Mutations in a nanobody designed against the C4-type zinc ribbon domain-containing protein of a Cloacimonadota bacterium

Target sequence: MDKQLELLIMLHDLDLLLKEINNEKKAGFEVTEHKEELRKAKEKVIKGLEPTFLKRYEKLIDRYPRAVAPVIDGICYGCFVTLPTSFVVRKNKNEEVTICPYCGRFIYWFED

Starting nanobody (numbered sequentially, not by an antibody scheme): QVQLQESGGGSVQAGGSLRLSCVASGSTSNIVDTDWYRQAPGKQRELVAGIFMLGRTEYGDFVKGRFTISRDNAKNTVYLQMDSLKPEDTAVYYCAAFVEEGRRQFRDYWGHGTQVTVSS

In silico complex, binder last:
């Protein structure tokens, strides 16, 4: 899997975890104590991202709950639109950063 | 490389209409999206509208149905139709494109902007 794509998936997972912690503040002090460790991990991931990808990620998460989405059976699960055949038949899936031509999210191929 | 040229700005009275054009030239086949931004003096640049490769459109919250983004692929041109203009719409309007220029190579390109002035 492409390194930038891996970092985007990791950044997205960390952001979702941080969002869940903020929404469940009554979950207890142990959850709160791990919040700073998650922030530090996020900072490390951000340092590894190309600035253009980080800028686009921030634009996406500002407007959508999800900036990174899987493709399953040719469907982008960010916008639920079937991708053109040219995307579905691509060689080297997950070995490059790919952007959904309909919604602009970063996509990765779940099944291959 | 991509070059963007805005046009269609000018002065109108409140309630009037303008249509902005953004003409793209150069290696335009891999534009992922084209956006309109605006910036008033002393304010941050803000998204007005965007159009994606397959035609999905987005609008900033302040637009509230007054503006429409569209595209003519034959002319490599993206339009912003602005209706029911208000004095607070006074700003420099910028066209921006996000372009895939090769494997893993993405760049933002910006036009020089066009002034829109709405008088009360």
């Amino acid at each position: 899997m492409d390194k930038q794509l891996e970092l985007l998936i990791m950044l997205h997972d960390l952001d979702l975890l941080l969002k869940e912690i903020n929404n469940e503040k009554k979950a207890g002090f142990e959850v709160t104590e791990h919040k700073e460790e998650l922030r530090k991990a996020k900072e490390k991931v951000i340092k590894g991202l190309e600035p253009t990808f980080l800028k686009r990620y921030e634009k996406l998460i500002d407007r959508y709950p999800r900036a990174v989405a899987p493709v399953i059976d040719g469907i982008c699960y960010g916008c639920f639109v079937t991708l053109p055949t040219s995307f579905v038949v691509r060689k080297n899936k997950n070995e490059e950063v790919t952007i959904c031509p309909y919604c602009g999210r970063f996509i990765y191929w779940f099944e291959d | 490389q991509v070059q963007l040229q805005e046009s269609g700005g000018g002065s109108v009275q409140a309630g009037g209409s303008l249509r902005l054009s953004c003409v793209a030239s150069g290696s335009t086949s891999n534009i992922v999206d084209t956006d309109w931004y605006r910036q008033a003096p002393g304010k941050q640049r803000e998204l007005v509208a965007g159009i994606f490769m397959l035609g999905r459109t987005e609008y900033g919250d302040f637009v509230k149905g007054r503006f429409t983004i569209s595209r003519d692929n034959a002319k490599n041109t993206v339009y912003l139709q602005m209706d029911s203009l208000k004095p607070e719409d006074t700003a420099v309007y910028y066209c921006a494109a996000f372009v895939e220029e090769g494997r893993r190579q993405f760049r933002d390109y910006w036009g020089h902007g066009t002034q829109v002035t709405v008088s009360s």

Nothing was measured experimentally; all structures and effects on binding described here were computed.

The first design, the E58->Y and R104->K variant, was predicted to bind the target worse than the starting nanobody, which stayed as the current lead. In CDR2, E58 had formed a salt bridge with target R63 and a hydrogen bond with Y64. Tyrosine instead lay against K59 and R63, hydrogen-bonding to K59, and binder R56 lost its bond to Y64. In CDR3, K104 kept contact with target E95 and E96 but gave up the salt bridge to D2. Either loss of charge pairing may have contributed.

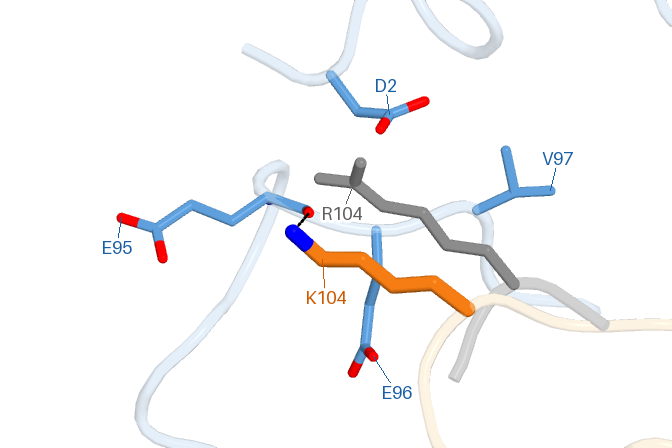
Binder R104->K near target D2, E95, E96 and V97, with the old side chain gray, the new one orange and target residues blue, as in all close-ups. Throughout, dashed lines are the polar contacts of just the one model drawn; the text counts only contacts that most of the models share.

Relative to the current lead, F52->D made the nanobody a far poorer predicted binder. This CDR2 phenylalanine had rested on the target loop residues Y102, C103 and G104, and with aspartate no reliable pose was found. A short, charged side chain probably could not replace the nonpolar cover on this loop.

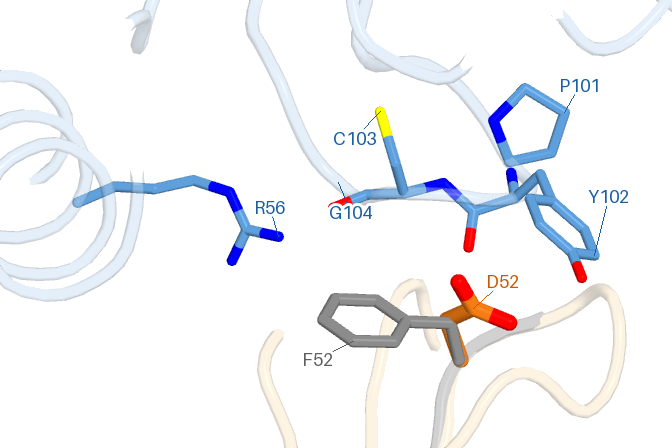
Binder F52->D near target R56 and P101 to G104, with the variant laid onto the earlier pose.

Within the binder's CDR2, R56->G left predicted affinity about the same and was not retained. The arginine had lain against target Y64 and Y102 and hydrogen-bonded to Y64, whereas glycine only grazed Y102. Binder E58 also lost its salt bridge to R63. These contacts evidently added little net benefit.

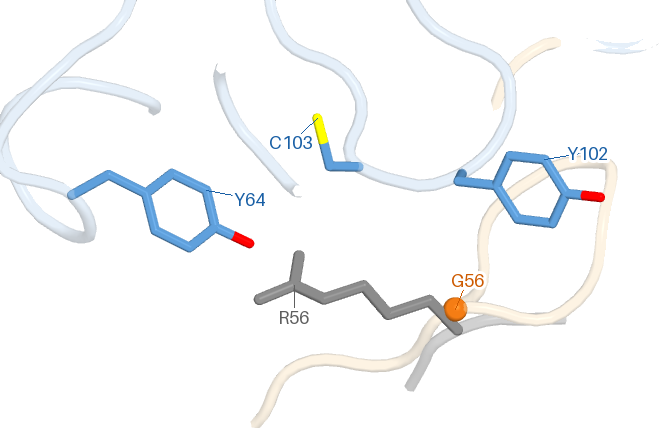
Binder R56->G near target Y64, Y102 and C103.

With Y59->F in place, the binder was expected to bind about as well, and the current lead stood. Y59 in CDR2 had hydrogen-bonded to target R63 through its backbone, while F59 made only marginal contact with that residue. Neither this bond nor the tyrosine hydroxyl seemed important.

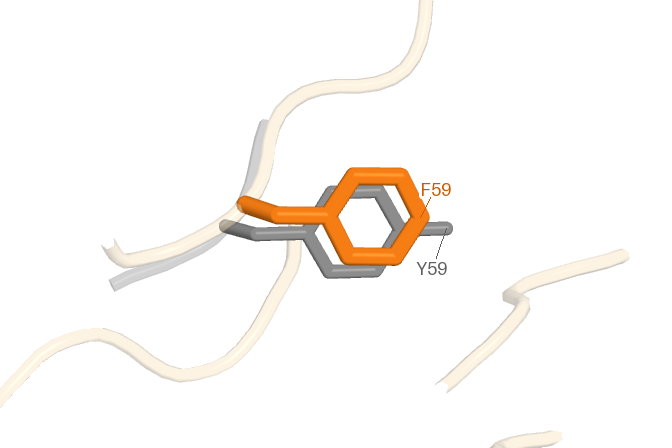
Binder Y59->F, with no target residue close enough to be drawn.

The modelled grip of the D33->T and Y59->W variant was far looser than the current lead's. No dependable pose emerged. Threonine removed the CDR1 charge that had paired with R56 on the target helix, a plausible cause, although the bulky tryptophan at position 59 could also have interfered.

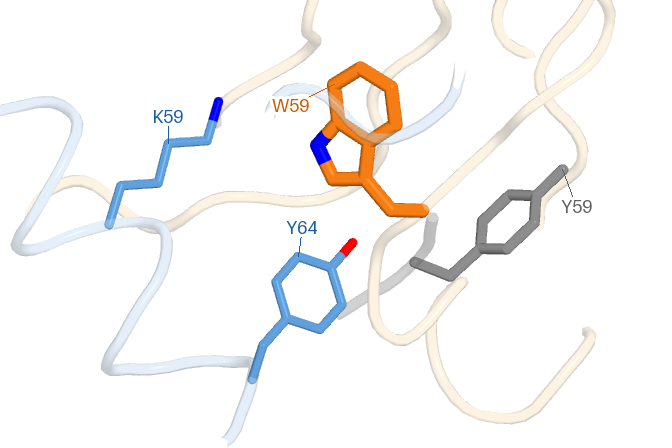
Binder Y59->W near target K59 and Y64, with the variant laid onto the earlier pose.

Following F98->E, the target was predicted to be bound about as well as by the current lead, which was kept. F98 in CDR3 had packed against target R56 and I99. Glutamate left I99 but formed salt bridges with R56 and K59. Binder Y37 also gained a hydrogen bond to R63, R104 reached F53, and the F106 backbone bonded to T52. The new interactions apparently offset the lost nonpolar contact.

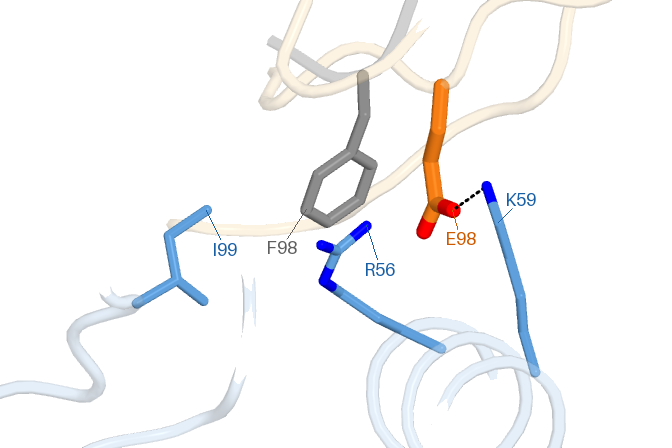
Binder F98->E near target R56, K59 and I99.

The M53->I, L54->F and Y59->E variant bound the target worse in the prediction and was dropped. In CDR2, M53 had touched target P101, and L54 had fitted against P84, P101 and Y102, with a backbone hydrogen bond to P101. The variant could not be placed with confidence. Branching at 53 or a ring at 54 may have fitted this surface poorly, but neither was separated from the new charge at 59.

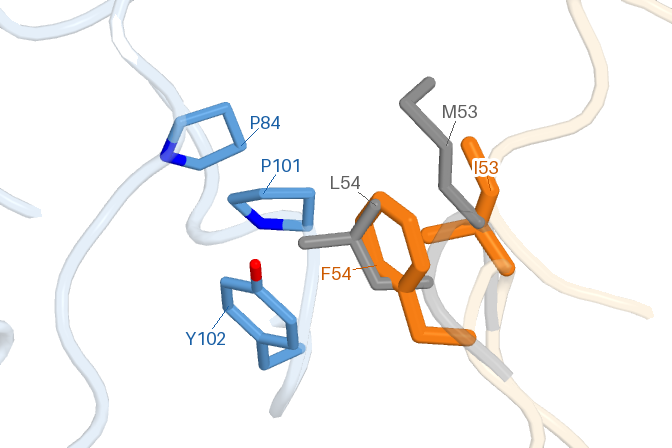
Binder L54->F and M53->I near target P84, P101 and Y102.

Compared with the current lead, L54->I and R103->D gave a poorer predicted binder. Isoleucine kept contact with target Y102 but lost P84 and P101, including the backbone bond. Binder M53 also left P101, and binder R56 lost its Y64 hydrogen bond and Y102 contact. In CDR3, D103 made no lasting contact, although R104 took over the salt bridge to target E96. Branching near the backbone may have unsettled CDR2, but the charge reversal could have shared the blame.

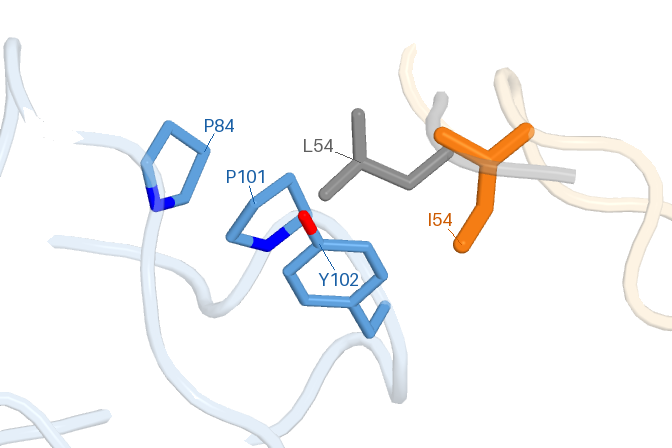
Binder L54->I near target P84, P101 and Y102.

In the binder, R103->K did not appreciably alter computed affinity and was not carried forward. Lysine still lay against target E96 but lacked the arginine's salt bridge, suggesting that this pairing was dispensable.

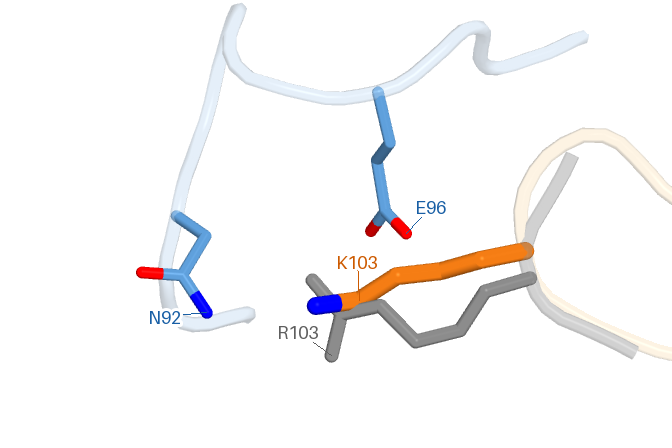
Binder R103->K near target N92 and E96.

With F52->W and E58->Y in place, the binder was expected to bind worse than the current lead. Tryptophan kept target C103 and G104 but exchanged Y102 for R56 and L60. Y58 again traded the R63 salt bridge and Y64 hydrogen bond for contacts with K59 and R63, and binder R56 again lost its bond to Y64. E58->Y had now appeared in two weaker designs, which cast suspicion on it without clearing the tryptophan.

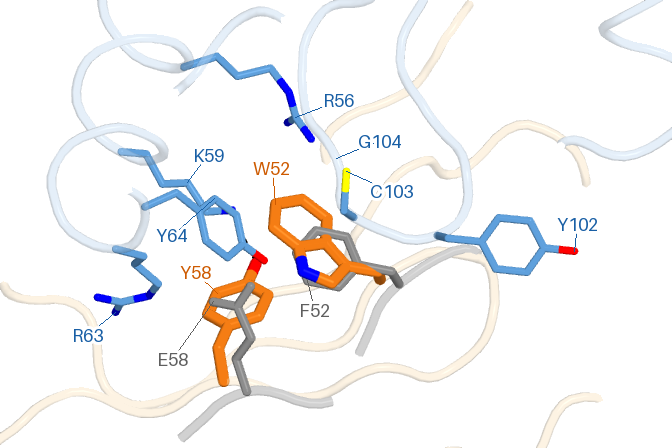
Binder F52->W and E58->Y near target R56, K59, R63, Y64 and Y102 to G104.

The predicted grip of the T28->I and D33->E variant was tighter than before, and it became the current lead. Both mutations lay in CDR1, but position 28 made no stable target contact with either side chain. D33 had paired only with target R56, whereas the longer glutamate also reached K59. Better reach along this positively charged helix was the likely explanation, although D33->E was not tested alone.

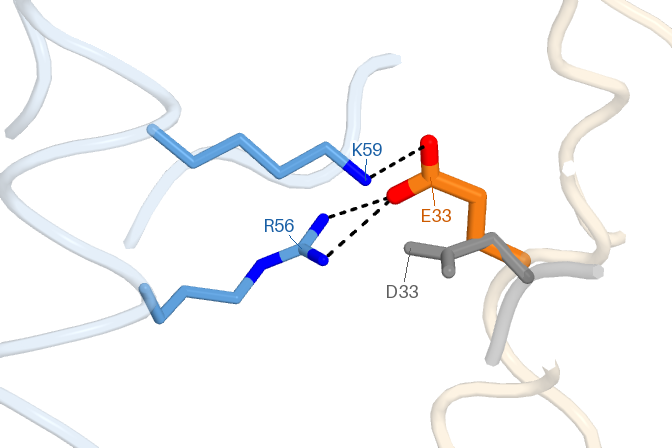
Binder D33->E near target R56 and K59.

Following R104->S, Q105->T and R107->E in CDR3, the target was predicted to be bound better, and this design became the current lead. R104 had formed a salt bridge with target D2 and leaned on E96. Serine instead sat against V97 and hydrogen-bonded to its backbone, and binder F106 gained contact with V97 too. Position 105 stayed out of steady contact, while E107 just brushed T52. The smaller residue may have let CDR3 settle closer, and shedding positive charge may have suited the basic helix. The D2 salt bridge was evidently not essential.

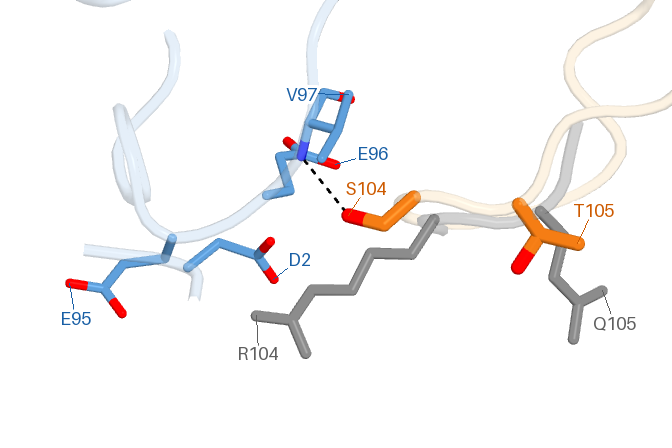
Binder R104->S and Q105->T near target D2, E95, E96 and V97.

The E33->R variant was predicted to bind far worse than the current lead. By this stage binder E33 formed salt bridges with target R56, K59 and R63, and arginine yielded no credible pose. This single mutation put a positive charge against a positive cluster, so repulsion was the likely cause.

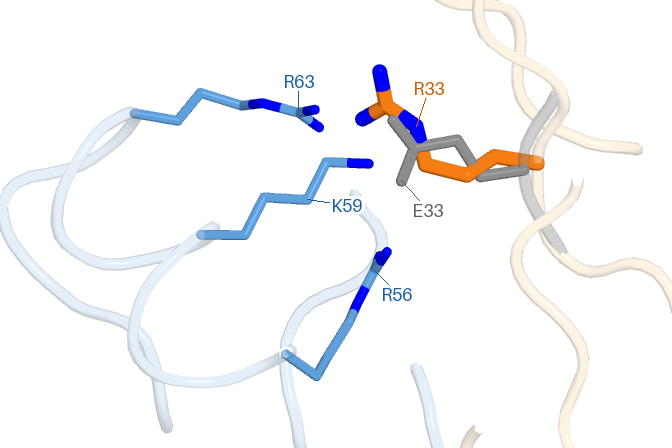
Binder E33->R near target R56, K59 and R63, with the variant laid onto the earlier pose.

Relative to the current lead, F98->I produced a much poorer predicted binder. The phenylalanine had lain on target R56 and I99, and the variant's pose was uncertain. Since glutamate had been tolerated in an earlier background, hydrophobicity alone did not explain the site. Isoleucine perhaps offered neither a flat ring to lie against the arginine nor a charge to pair with it.

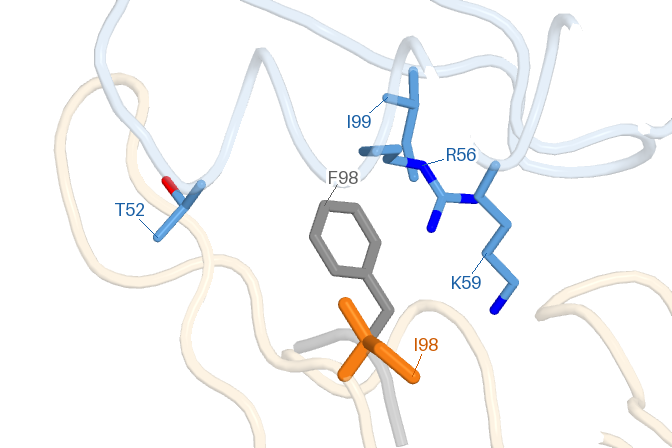
Binder F98->I near target T52, R56, K59 and I99.

Within the binder, L54->D and F106->G greatly decreased predicted affinity and were discarded. No trustworthy pose remained. Aspartate put a charge where leucine had met target P84, P101 and Y102, while glycine removed the CDR3 ring that had covered F53, V97 and I99. Either loss of nonpolar packing could have accounted for the result.

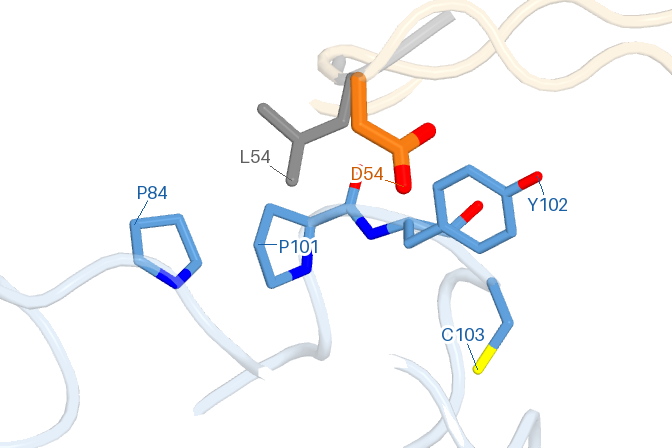
Binder L54->D near target P84, P101, Y102 and C103, with the variant laid onto the earlier pose.

With F52->D introduced into the current lead, the binder was expected to bind far worse. The pose shifted, and aspartate only skimmed target R63, Y64, Y102 and C103. Binder M53 lost its packing and backbone bond to P101, and Y37 its hydrogen bond to K59. New contacts from binder G50 to R63, M53 to Y102 and L54 to C79 did not compensate. Aspartate thus seemed unsuited to this site in both backgrounds.

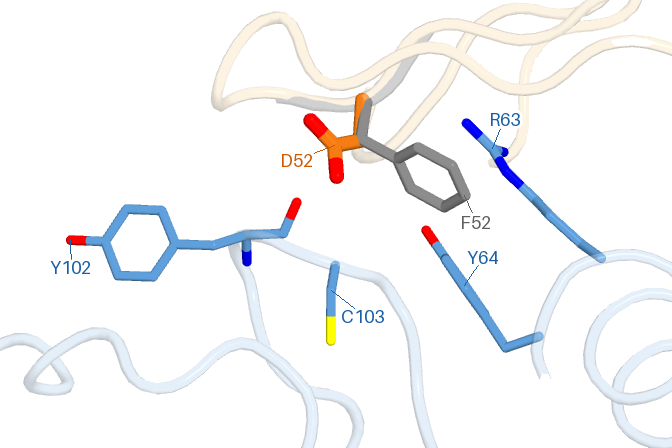
Binder F52->D near target R63, Y64, Y102 and C103, with the old binder laid onto the new pose.

The computed grip of the E33->Y and F98->Y variant was far looser than the current lead's. Its placement on the target was unreliable. Tyrosine at 33 removed the charge paired with target R56, K59 and R63, which alone might have explained the loss. The hydroxyl added at 98, near target R56 and I99, could not be judged separately.

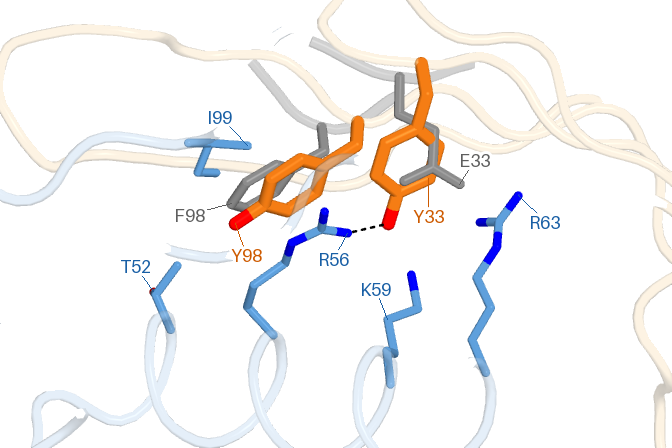
Binder E33->Y and F98->Y near target T52, R56, K59, R63 and I99.

Following F52->L, the target was predicted to be bound better, and the variant became the current lead. Leucine kept target Y102 and C103 but no longer touched G104, and framework residue L47 gained contact with K59. Binder M53 lost its backbone bond to P101, and E58 its salt bridge to R63, so the contacts did not readily explain the gain. A smaller side chain that remained nonpolar may simply have fitted better.

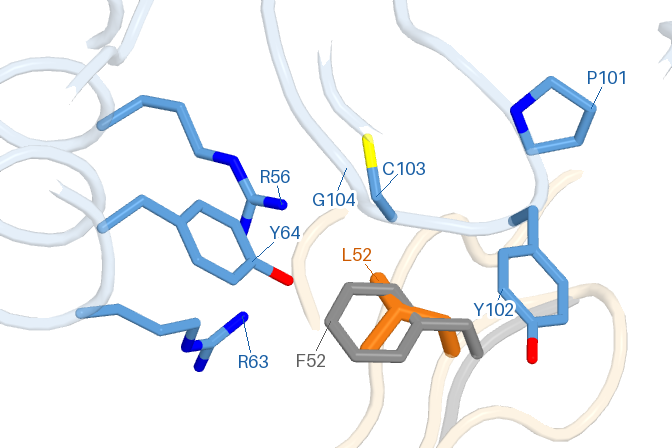
Binder F52->L near target R56, R63, Y64 and P101 to G104.

The E33->K, L54->F and F106->I variant was predicted to bind far worse and was rejected. It had no well-defined pose. Lysine faced target R56, K59 and R63 with like charge, as arginine had, and may have been enough to cause the loss. The larger residue against target P84, P101 and Y102 and the smaller one against F53, V97 and I99 could have added to it.

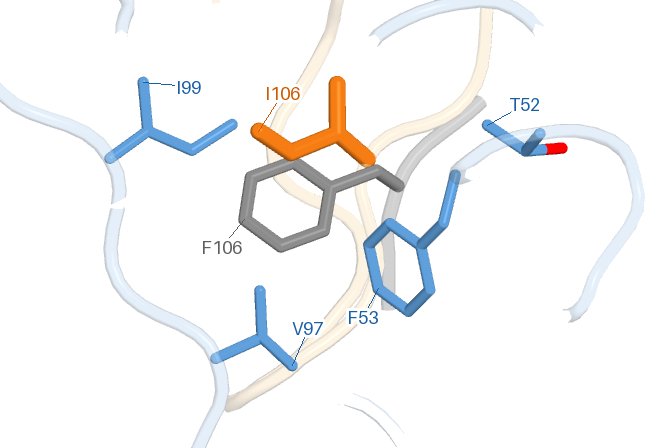
Binder F106->I near target T52, F53, V97 and I99, with the variant laid onto the earlier pose.

The best design overall carried T28->I, D33->E, F52->L, R104->S, Q105->T and R107->E. It was predicted to bind far better than the starting nanobody, with a confidently modelled interface.

Final nanobody: QVQLQESGGGSVQAGGSLRLSCVASGSISNIVETDWYRQAPGKQRELVAGILMLGRTEYGDFVKGRFTISRDNAKNTVYLQMDSLKPEDTAVYYCAAFVEEGRSTFEDYWGHGTQVTVSS

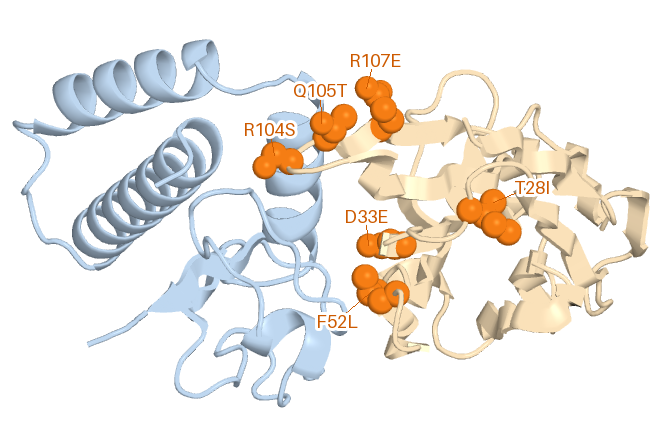
The whole final complex, with the target pale blue, the binder pale orange and side chains that differ from the start as orange spheres.

Taken together, the predictions favored negative charge against the target's helical R56, K59 and R63. Glutamate at binder position 33 reached across this cluster, while D35 and Y37 engaged K59, and E58 touched R63 and hydrogen-bonded to Y64. Against the target's P84 and P101 to C103, they favored nonpolar CDR2 side chains: leucine at 52 and 54, with methionine at 53. In CDR3 they favored phenylalanine at 98, where glutamate was also tolerated earlier, and at 106, over target F53, V97 and I99. A small serine at 104, bonded to the V97 backbone, accompanied a gain. Binder positions 56, 59 and 103 each tolerated a single substitution.

The predictions argued most clearly against positive charge at binder position 33, aspartate at 52 and isoleucine at 98. Neutral residues at 33, tryptophan at 52, tyrosine at 58 and replacements of L54 or F106 were also disfavored, though only in combination with other mutations.